A binder for this site has to cover oily side chains spread over helices and strands while also satisfying the polar backbone of the loops between them. The target is an epoxide hydrolase N-terminal domain-containing protein from Dikarya, possibly just one domain of it.

Target sequence: MMTTPTSFQINIPESSIKSLHDKLSLATFPDELTDANWELGAPLSHVKRLSEYWHNGFDWRAQEAKLNKLPQFKSKIATEKFGELDVHFVHEKSKVDGAIPLLFVHGWPGSFIEVTKLLPILTAGSETQPAFHVVAPSLPGFGFSDGPKERGFGLKQHAETVHNLMLSLGYDEYGMSNSSILSPC

The starting design is a 69-residue minibinder with three helices: SDEDVEILRQKMVGARLARLLNLTQRETNIYVSAFLNDYVPESPESVRRFARLIGDAARGDPDFWVGFN

Predicted structure:
Amino acid sequence: MMTTPTSFQINIPESSIKSLHDKLSLATFPDELTDANWELGAPLSHVKRLSEYWHNGFDWRAQEAKLNKLPQFKSKIATEKFGELDVHFVHEKSKVDGAIPLLFVHGWPGSFIEVTKLLPILTAGSETQPAFHVVAPSLPGFGFSDGPKERGFGLKQHAETVHNLMLSLGYDEYGMSNSSILSPC
Amino acid sequence: SDEDVEILRQKMVGARLARLLNLTQRETNIYVSAFLNDYVPESPESVRRFARLIGDAARGDPDFWVGFN
């Protein structure tokens, strides 16, 4: 029996959502750190504002439902020295003939969610831009993918994992991009 | 651009909040990124610009390609 990707749907337990909500309602902010200098990190005024919006305005179940409209899968991906990991990914195929396979690698502290707004444009292409079959994994230890079980799992192993994922989908030639917001200079 | 700087700043704010809440790494990258994607919507122009950069790389950047390059 050949191994194939399995469909995946996000279903965060209610206890986890409640735990997060409890943390937000009990949060305290140090008074001694009322420093507006971005060189020392994000200002507490901004952090407090974000916390209030998260507690009062953000609905995880609504976001979960939106994410679950995406074609999500898991596959067991072997690495040379770290065995098999269960890797979560979005795989949106273009309907355009000749579309290019694209591996979209999320950044840190990000997640696969970074691809969501790009998917319609990337899969459609245009008269001046190619269309893509988009694969957006959760990197090992992030999102909904397994974490490595042994020390020594670094950048090389991340690259091997996502490369082996692309091969498992039949994409032996593909483009790669990341979610960097800052222009590569 | 000013929008790119603002997005980065909001990621920094989110990261600091996650640390203050003592969130795990997994909680951080799931909830904070979903939350920020909702809270700081990227403009349609910014999204189109990033997509265009990817398409331009496919046509002109040999480092874009993996495999038989």

Nothing here is measured in an experiment; both the structures and the effects on binding are computed predictions. Each design alters the current lead, and its changes carry forward only if it takes over as lead.

## Design 1: Y31->W

Q: Binder Y31, in helix 2, rests against target L20, W54 and W60. What does a larger ring do here?

A: Predicted binding is about the same, so the starting design stays. Tryptophan keeps those partners and reaches target I12, S16 and I17, while binder Q25 loses a hydrogen bond. Tyrosine may already cover enough of this patch.

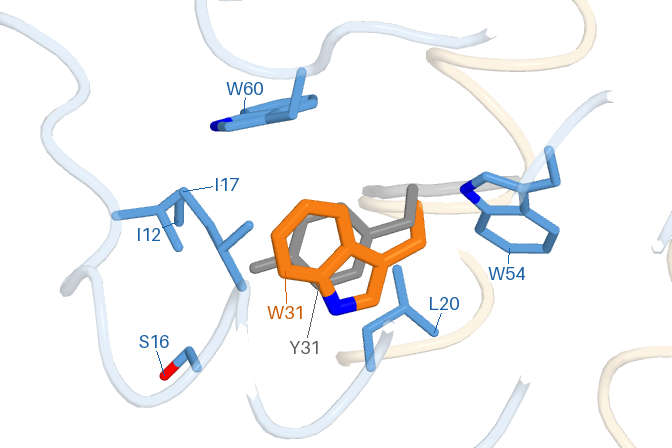
Y31->W near target L20, W54 and W60, with the old side chain gray, the new one orange and target residues blue. Dashes in these pictures mark polar contacts in a single prediction; a bond that most other predictions lack is treated as absent in the text.

## Design 2: V47->L + F68->R

Q: Binder V47, in helix 3, touches target K117, L118 and I121, and binder F68, in the tail, touches target E173. How does this pair fare?

A: It is predicted to improve binding and becomes the current lead. Leucine keeps target K117 and L118, and arginine stays against E173. A positive charge near that acid may help, as may leucine's shape, but neither change is tested alone.

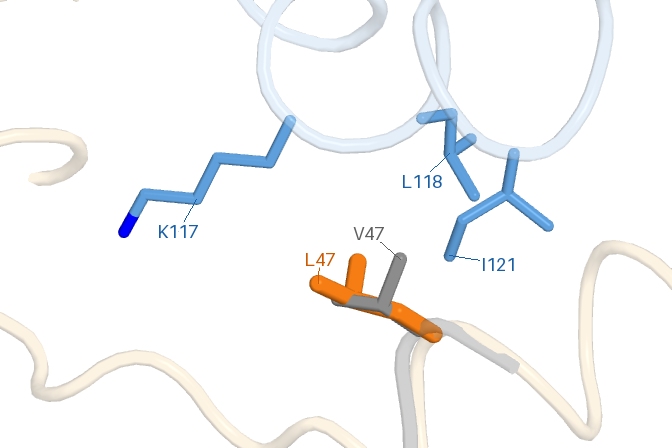
V47->L with target K117, L118 and I121.

## Design 3: R9->T + V32->R

Q: Binder R9, in helix 1, lies on target W38, and binder V32, in helix 2, on target W54. What if the first shrinks and the second gains a charge?

A: Predicted binding is weaker. Threonine only grazes target W38 and H46, while the new arginine still meets W54. Uncovering one tryptophan or putting a charge beside the other could be the cost.

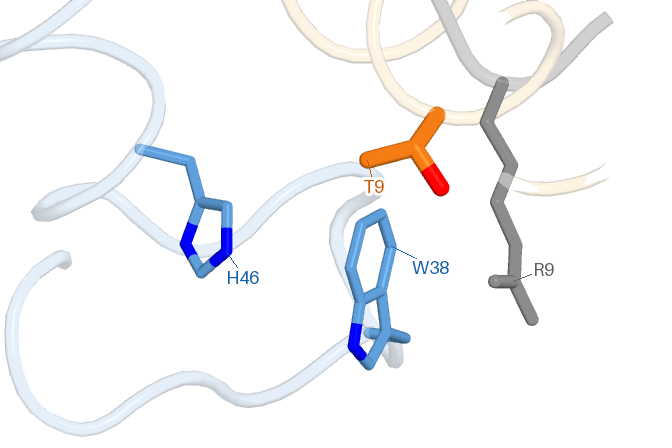
R9->T with target W38 and H46.

## Design 4: G55->T + G67->K

Q: Binder G55, in helix 3, skims target Q129, P130 and F132, and binder G67, in the tail, skims target D172 and E173. What do side chains add?

A: Predicted binding holds level. Threonine settles on target Q129 and P130, and lysine on E173. Binder A51 and A58 lose their packing, which may offset the gains.

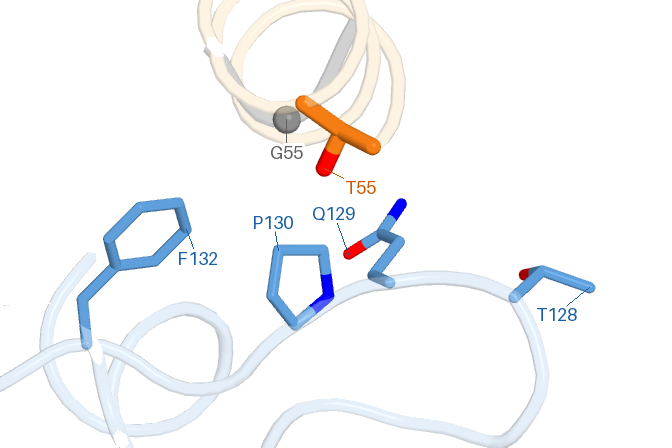
G55->T with target T128, Q129, P130 and F132.

## Design 5: E42->W + F64->K

Q: Binder loop residue E42 brushes target K117. Binder F64, in the tail, sits against target L102, G175 and M176 and shares a backbone hydrogen bond with M176. What follows from replacing both?

A: The changes are predicted to impair binding. Tryptophan hardly reaches target K117, and lysine finds no lasting partner. Losing the phenylalanine's hold on the target strands is a plausible cause, though it is not isolated.

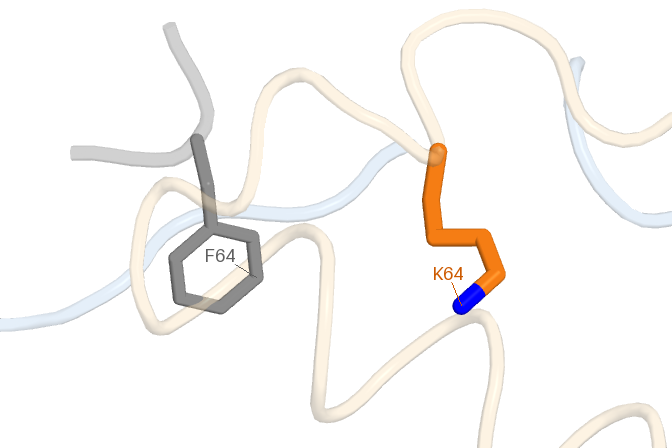
F64->K, with the old binder laid onto the new pose and no target residue close enough to draw.

## Design 6: L17->D + A51->R

Q: Binder L17, in helix 1, nestles among target F29, V47, L50, S51 and W54, and binder A51, in helix 3, meets target I121. How do charges fare here?

A: Predicted binding is much weaker. Aspartate makes only glancing contact with target V47 and W54, although arginine hydrogen-bonds to the backbone of target I121 and P130. The loss of leucine from an oily patch may outweigh anything arginine adds.

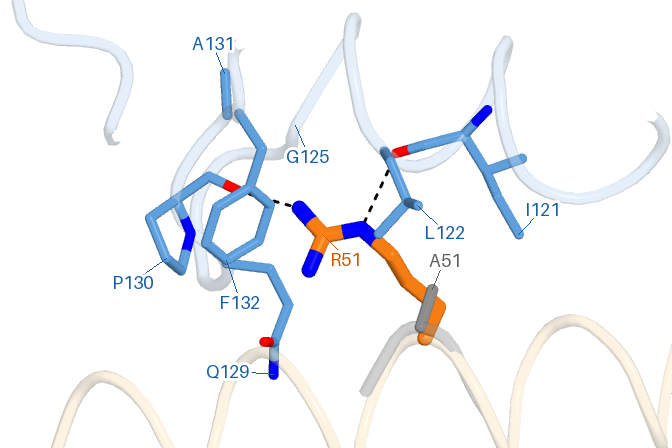
A51->R with target I121, L122, Q129 and P130.

## Design 7: V40->L

Q: Binder V40, in the loop after helix 2, hydrogen-bonds to target K117 through its backbone. Does a longer side chain matter?

A: It makes little difference to predicted binding. Leucine only brushes target K117 and the bond disappears, suggesting that this contact contributes little.

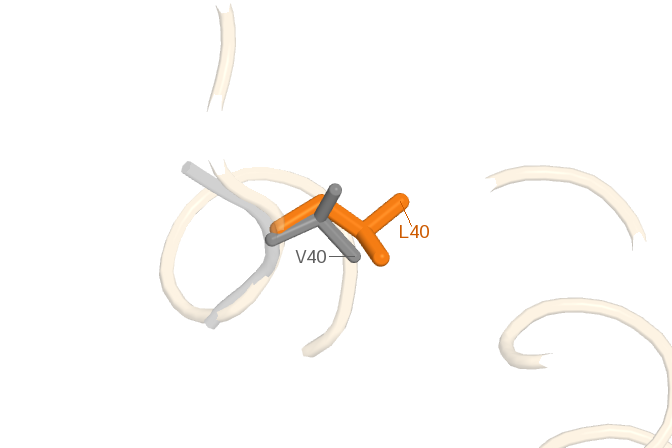
V40->L, with no target residue close enough to draw.

## Design 8: N29->S

Q: Binder N29, in helix 2, touches target F142 and hydrogen-bonds to target S111 and the backbone of G143. What does a smaller polar residue do?

A: Predicted binding is stronger, and N29->S joins the current lead. Serine keeps the same contacts, while binder R26 and S33 each give up a hydrogen bond. It may fit more easily against the loops, but the contacts do not explain the gain.

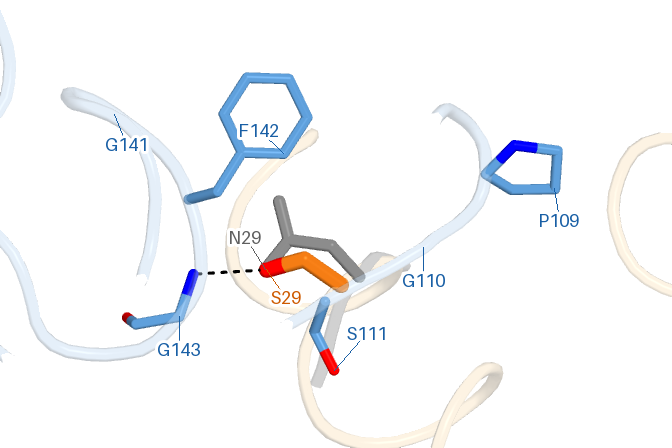
N29->S with target S111, F142 and G143.

## Design 9: Y31->F

Q: Binder Y31 still lies against target L20, W54 and W60. What happens without its hydroxyl?

A: Predicted binding is essentially unchanged. Phenylalanine keeps these partners and adds target I12. Since tryptophan is also tolerated, an aromatic ring seems sufficient.

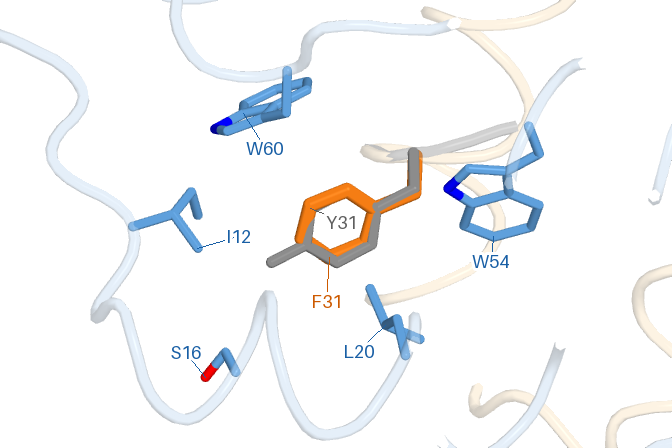
Y31->F with target I12, L20, W54 and W60.

## Design 10: S33->Q

Q: Binder S33, in helix 2, now just skirts target P109, G110, S111 and I113. What comes of a longer reach?

A: No clear shift in predicted binding follows. Glutamine lies against target G110 and S111 without a hydrogen bond, perhaps too little return for confining a flexible polar group.

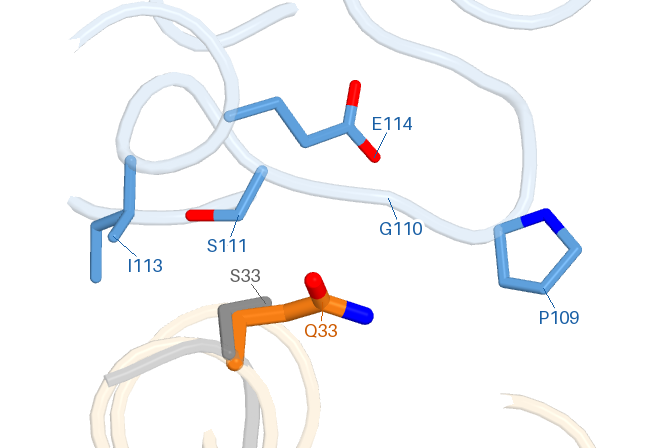
S33->Q with target P109, G110, S111 and I113.

## Design 11: Q10->I + R16->E

Q: In helix 1, binder Q10 grazes target L50. Binder R16 forms a salt bridge with target E32, hydrogen-bonds to the A42 backbone and touches A42 and V47. What does this pair, with its charge reversal, do?

A: Predicted binding stays about level. Isoleucine has no stable contact, and glutamate keeps only target V47. The arginine's polar bonds may be worth little because water competes for them.

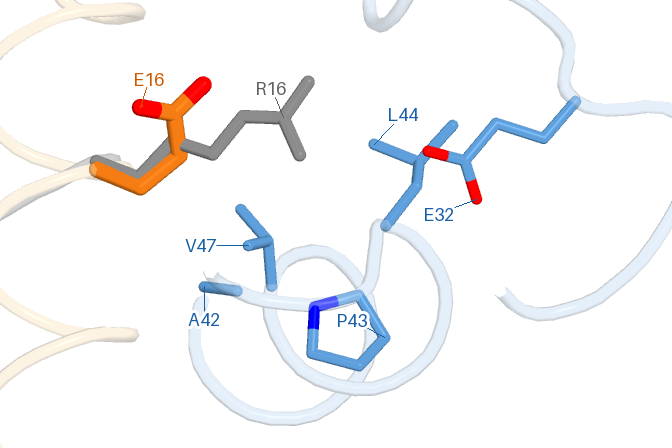
R16->E with target E32, A42 and V47.

## Design 12: V13->M

Q: Binder V13, in helix 1, sits among target W38, A42, H46, V47 and L50. How does a longer, unbranched side chain compare?

A: The two are similar in predicted binding. Methionine keeps all but target L50, probably because it is oily and flexible enough to adapt.

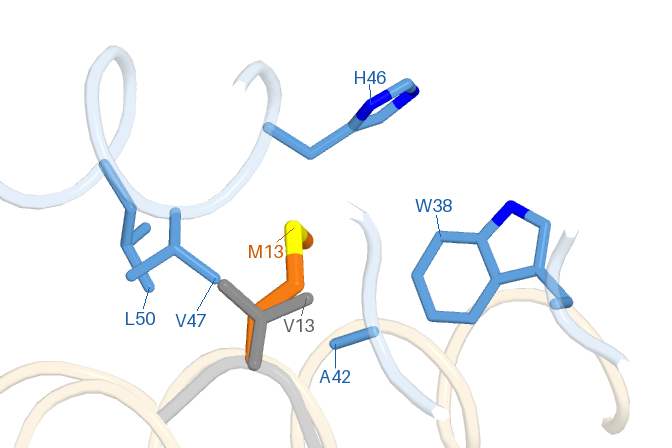
V13->M with target W38, A42, H46, V47 and L50.

## Design 13: R26->Y + F35->D

Q: In helix 2, binder R26 hydrogen-bonds to the backbone of target G143 and S145, and binder F35 presses on target L50, Y53, W54 and F58. What if one gains a ring and the other an acid?

A: This pair is predicted to impair binding severely. Tyrosine meets target F144, aspartate retains only target L50, and binder Q25 and S29 lose loop contacts. A charge likely suits the aromatic cluster poorly, though either change could contribute.

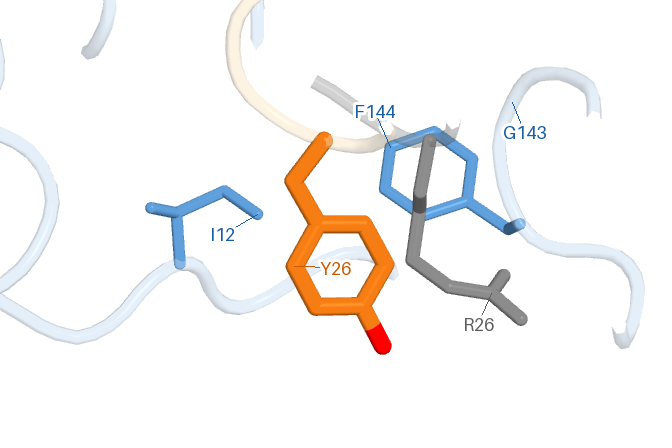
R26->Y with target I12, G143 and F144, the old binder laid onto the new pose.

## Design 14: F50->V

Q: Binder F50, in helix 3, contacts target F104, L118 and I181. What does a small branched side chain do in its place?

A: Predicted binding remains comparable. Valine trades target F104 for L182 and keeps the others, so this patch appears not to require a ring.

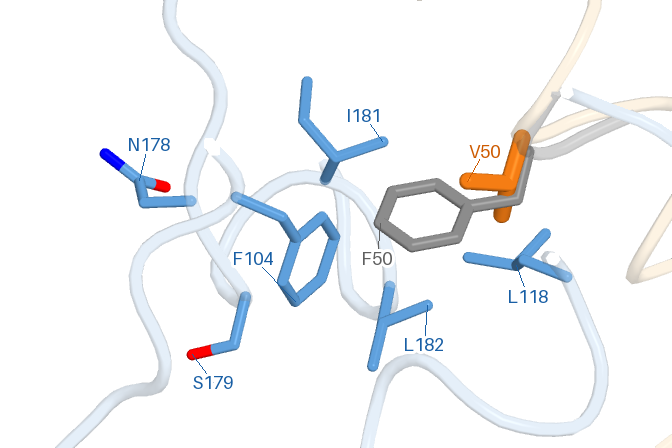
F50->V with target F104, L118, I181 and L182.

## Design 15: R16->L + F64->R

Q: Binder R16 engages target E32, A42 and V47, while binder F64 lies on target L102, F132, G175 and M176. What if the first loses a charge and the second gains one?

A: The result is weaker predicted binding. Leucine scarcely reaches target A42 and V47, and the new arginine holds no contact. Since design 11 tolerates losing binder R16 and design 5 also suffers without F64, the missing ring is the likelier cause.

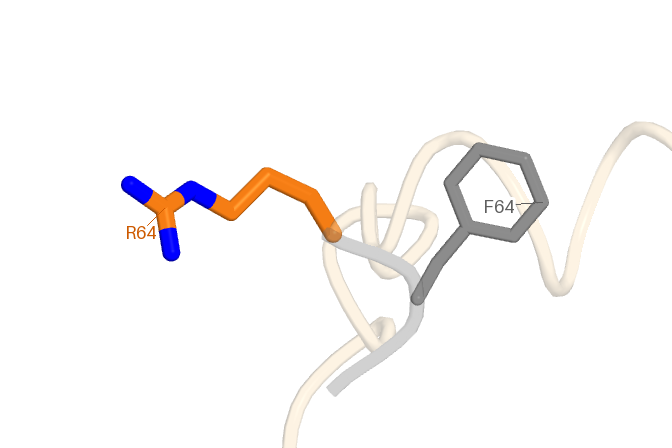
F64->R, with the old binder laid onto the new pose and no target residue near enough to show.

## Design 16: V13->Y

Q: Binder V13 still contacts target W38, A42, H46, V47 and L50. How does a bulky ring fare?

A: Predicted binding hardly moves. Tyrosine keeps only target A42 and H46, and binder R9 leaves target W38. The contacts do not explain why these losses are tolerated.

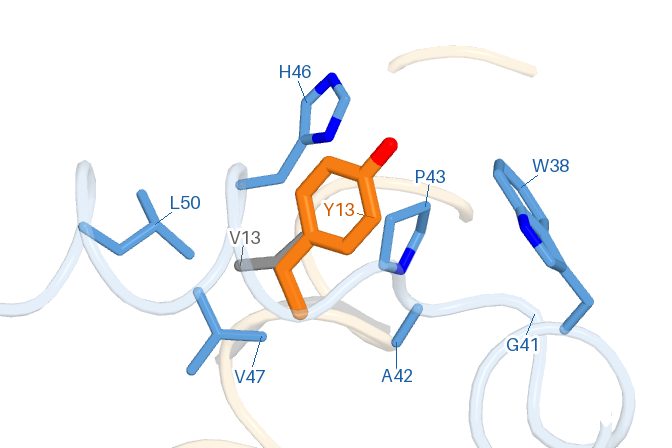
V13->Y with target W38, A42, H46, V47 and L50.

## Design 17: R26->A + D38->Y

Q: Binder R26 bonds to the backbone of target G143 and S145. Further along helix 2, binder D38 touches target F58 and hydrogen-bonds to Q63. What happens without these charges?

A: The pair is neutral for predicted binding. Alanine skims target G141 and G143, and tyrosine rests on F58 and Q63 without the hydrogen bond. Binder R26 thus looks dispensable, which points toward F35->D in design 13 without clearing R26->Y.

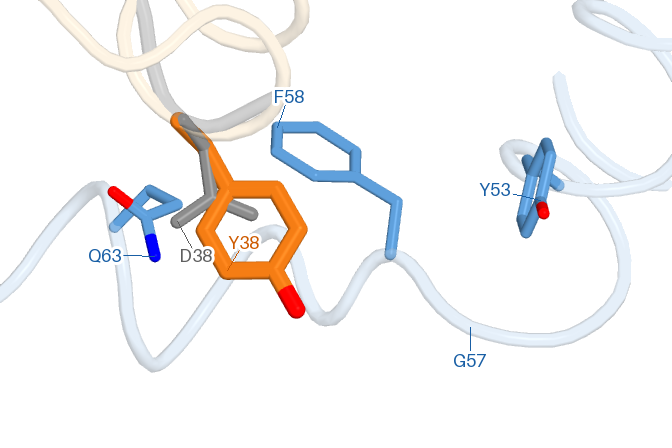
D38->Y with target Y53, G57, F58 and Q63.

## Design 18: S46->R + F50->I

Q: In helix 3, binder S46 has no lasting target partner, and binder F50 meets target F104, L118 and I181. What do these changes do together?

A: They are predicted to improve binding, and both enter the current lead. Arginine hydrogen-bonds to the backbone of target L182, and isoleucine lies against L118, I181 and L182. Valine reaches the same partners without benefit in design 14, so the new bond, isoleucine's extra bulk or both may be responsible.

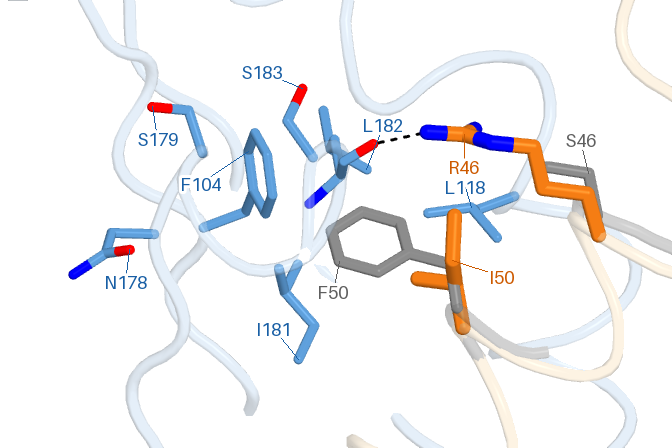
S46->R + F50->I with target F104, L118, I181 and L182.

## What this target wants

The best design overall is design 18, which carries N29->S + S46->R + V47->L + F50->I + F68->R. Its predicted binding is much stronger than that of the start, and its interface is modelled with confidence.

Final sequence: SDEDVEILRQKMVGARLARLLNLTQRETSIYVSAFLNDYVPESPERLRRIARLIGDAARGDPDFWVGRN

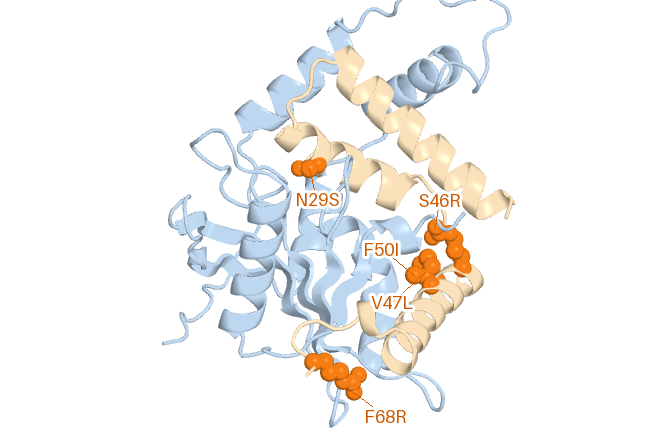
The whole final complex, with the target pale blue, the binder pale orange and side chains that differ from the start as orange spheres.

The predictions favor keeping hydrophobic anchors: binder L17 against target V47, L50 and W54, binder F35 against target Y53, W54 and F58, and binder F64 against target L102, F132 and M176. Every design that puts a charge at one of these positions has weaker predicted binding, although each also carries a second change.

Around those anchors, the predictions favor a small polar serine at binder position 29, the only gain traced to a single change. They also favor aliphatic side chains at binder positions 47 and 50, tested together with arginines at 68 and 46, respectively. Binder position 31 accepts any of the aromatic rings tried, and position 13 accepts valine, methionine or tyrosine. Extra contacts alone often bring no predicted benefit, and the polar bonds of binder R16, R26 and D38 appear replaceable. What the predictions advise against is pairing a short residue at binder position 9 with a charge at 32 and, above all, exchanging an oily anchor for a charged side chain.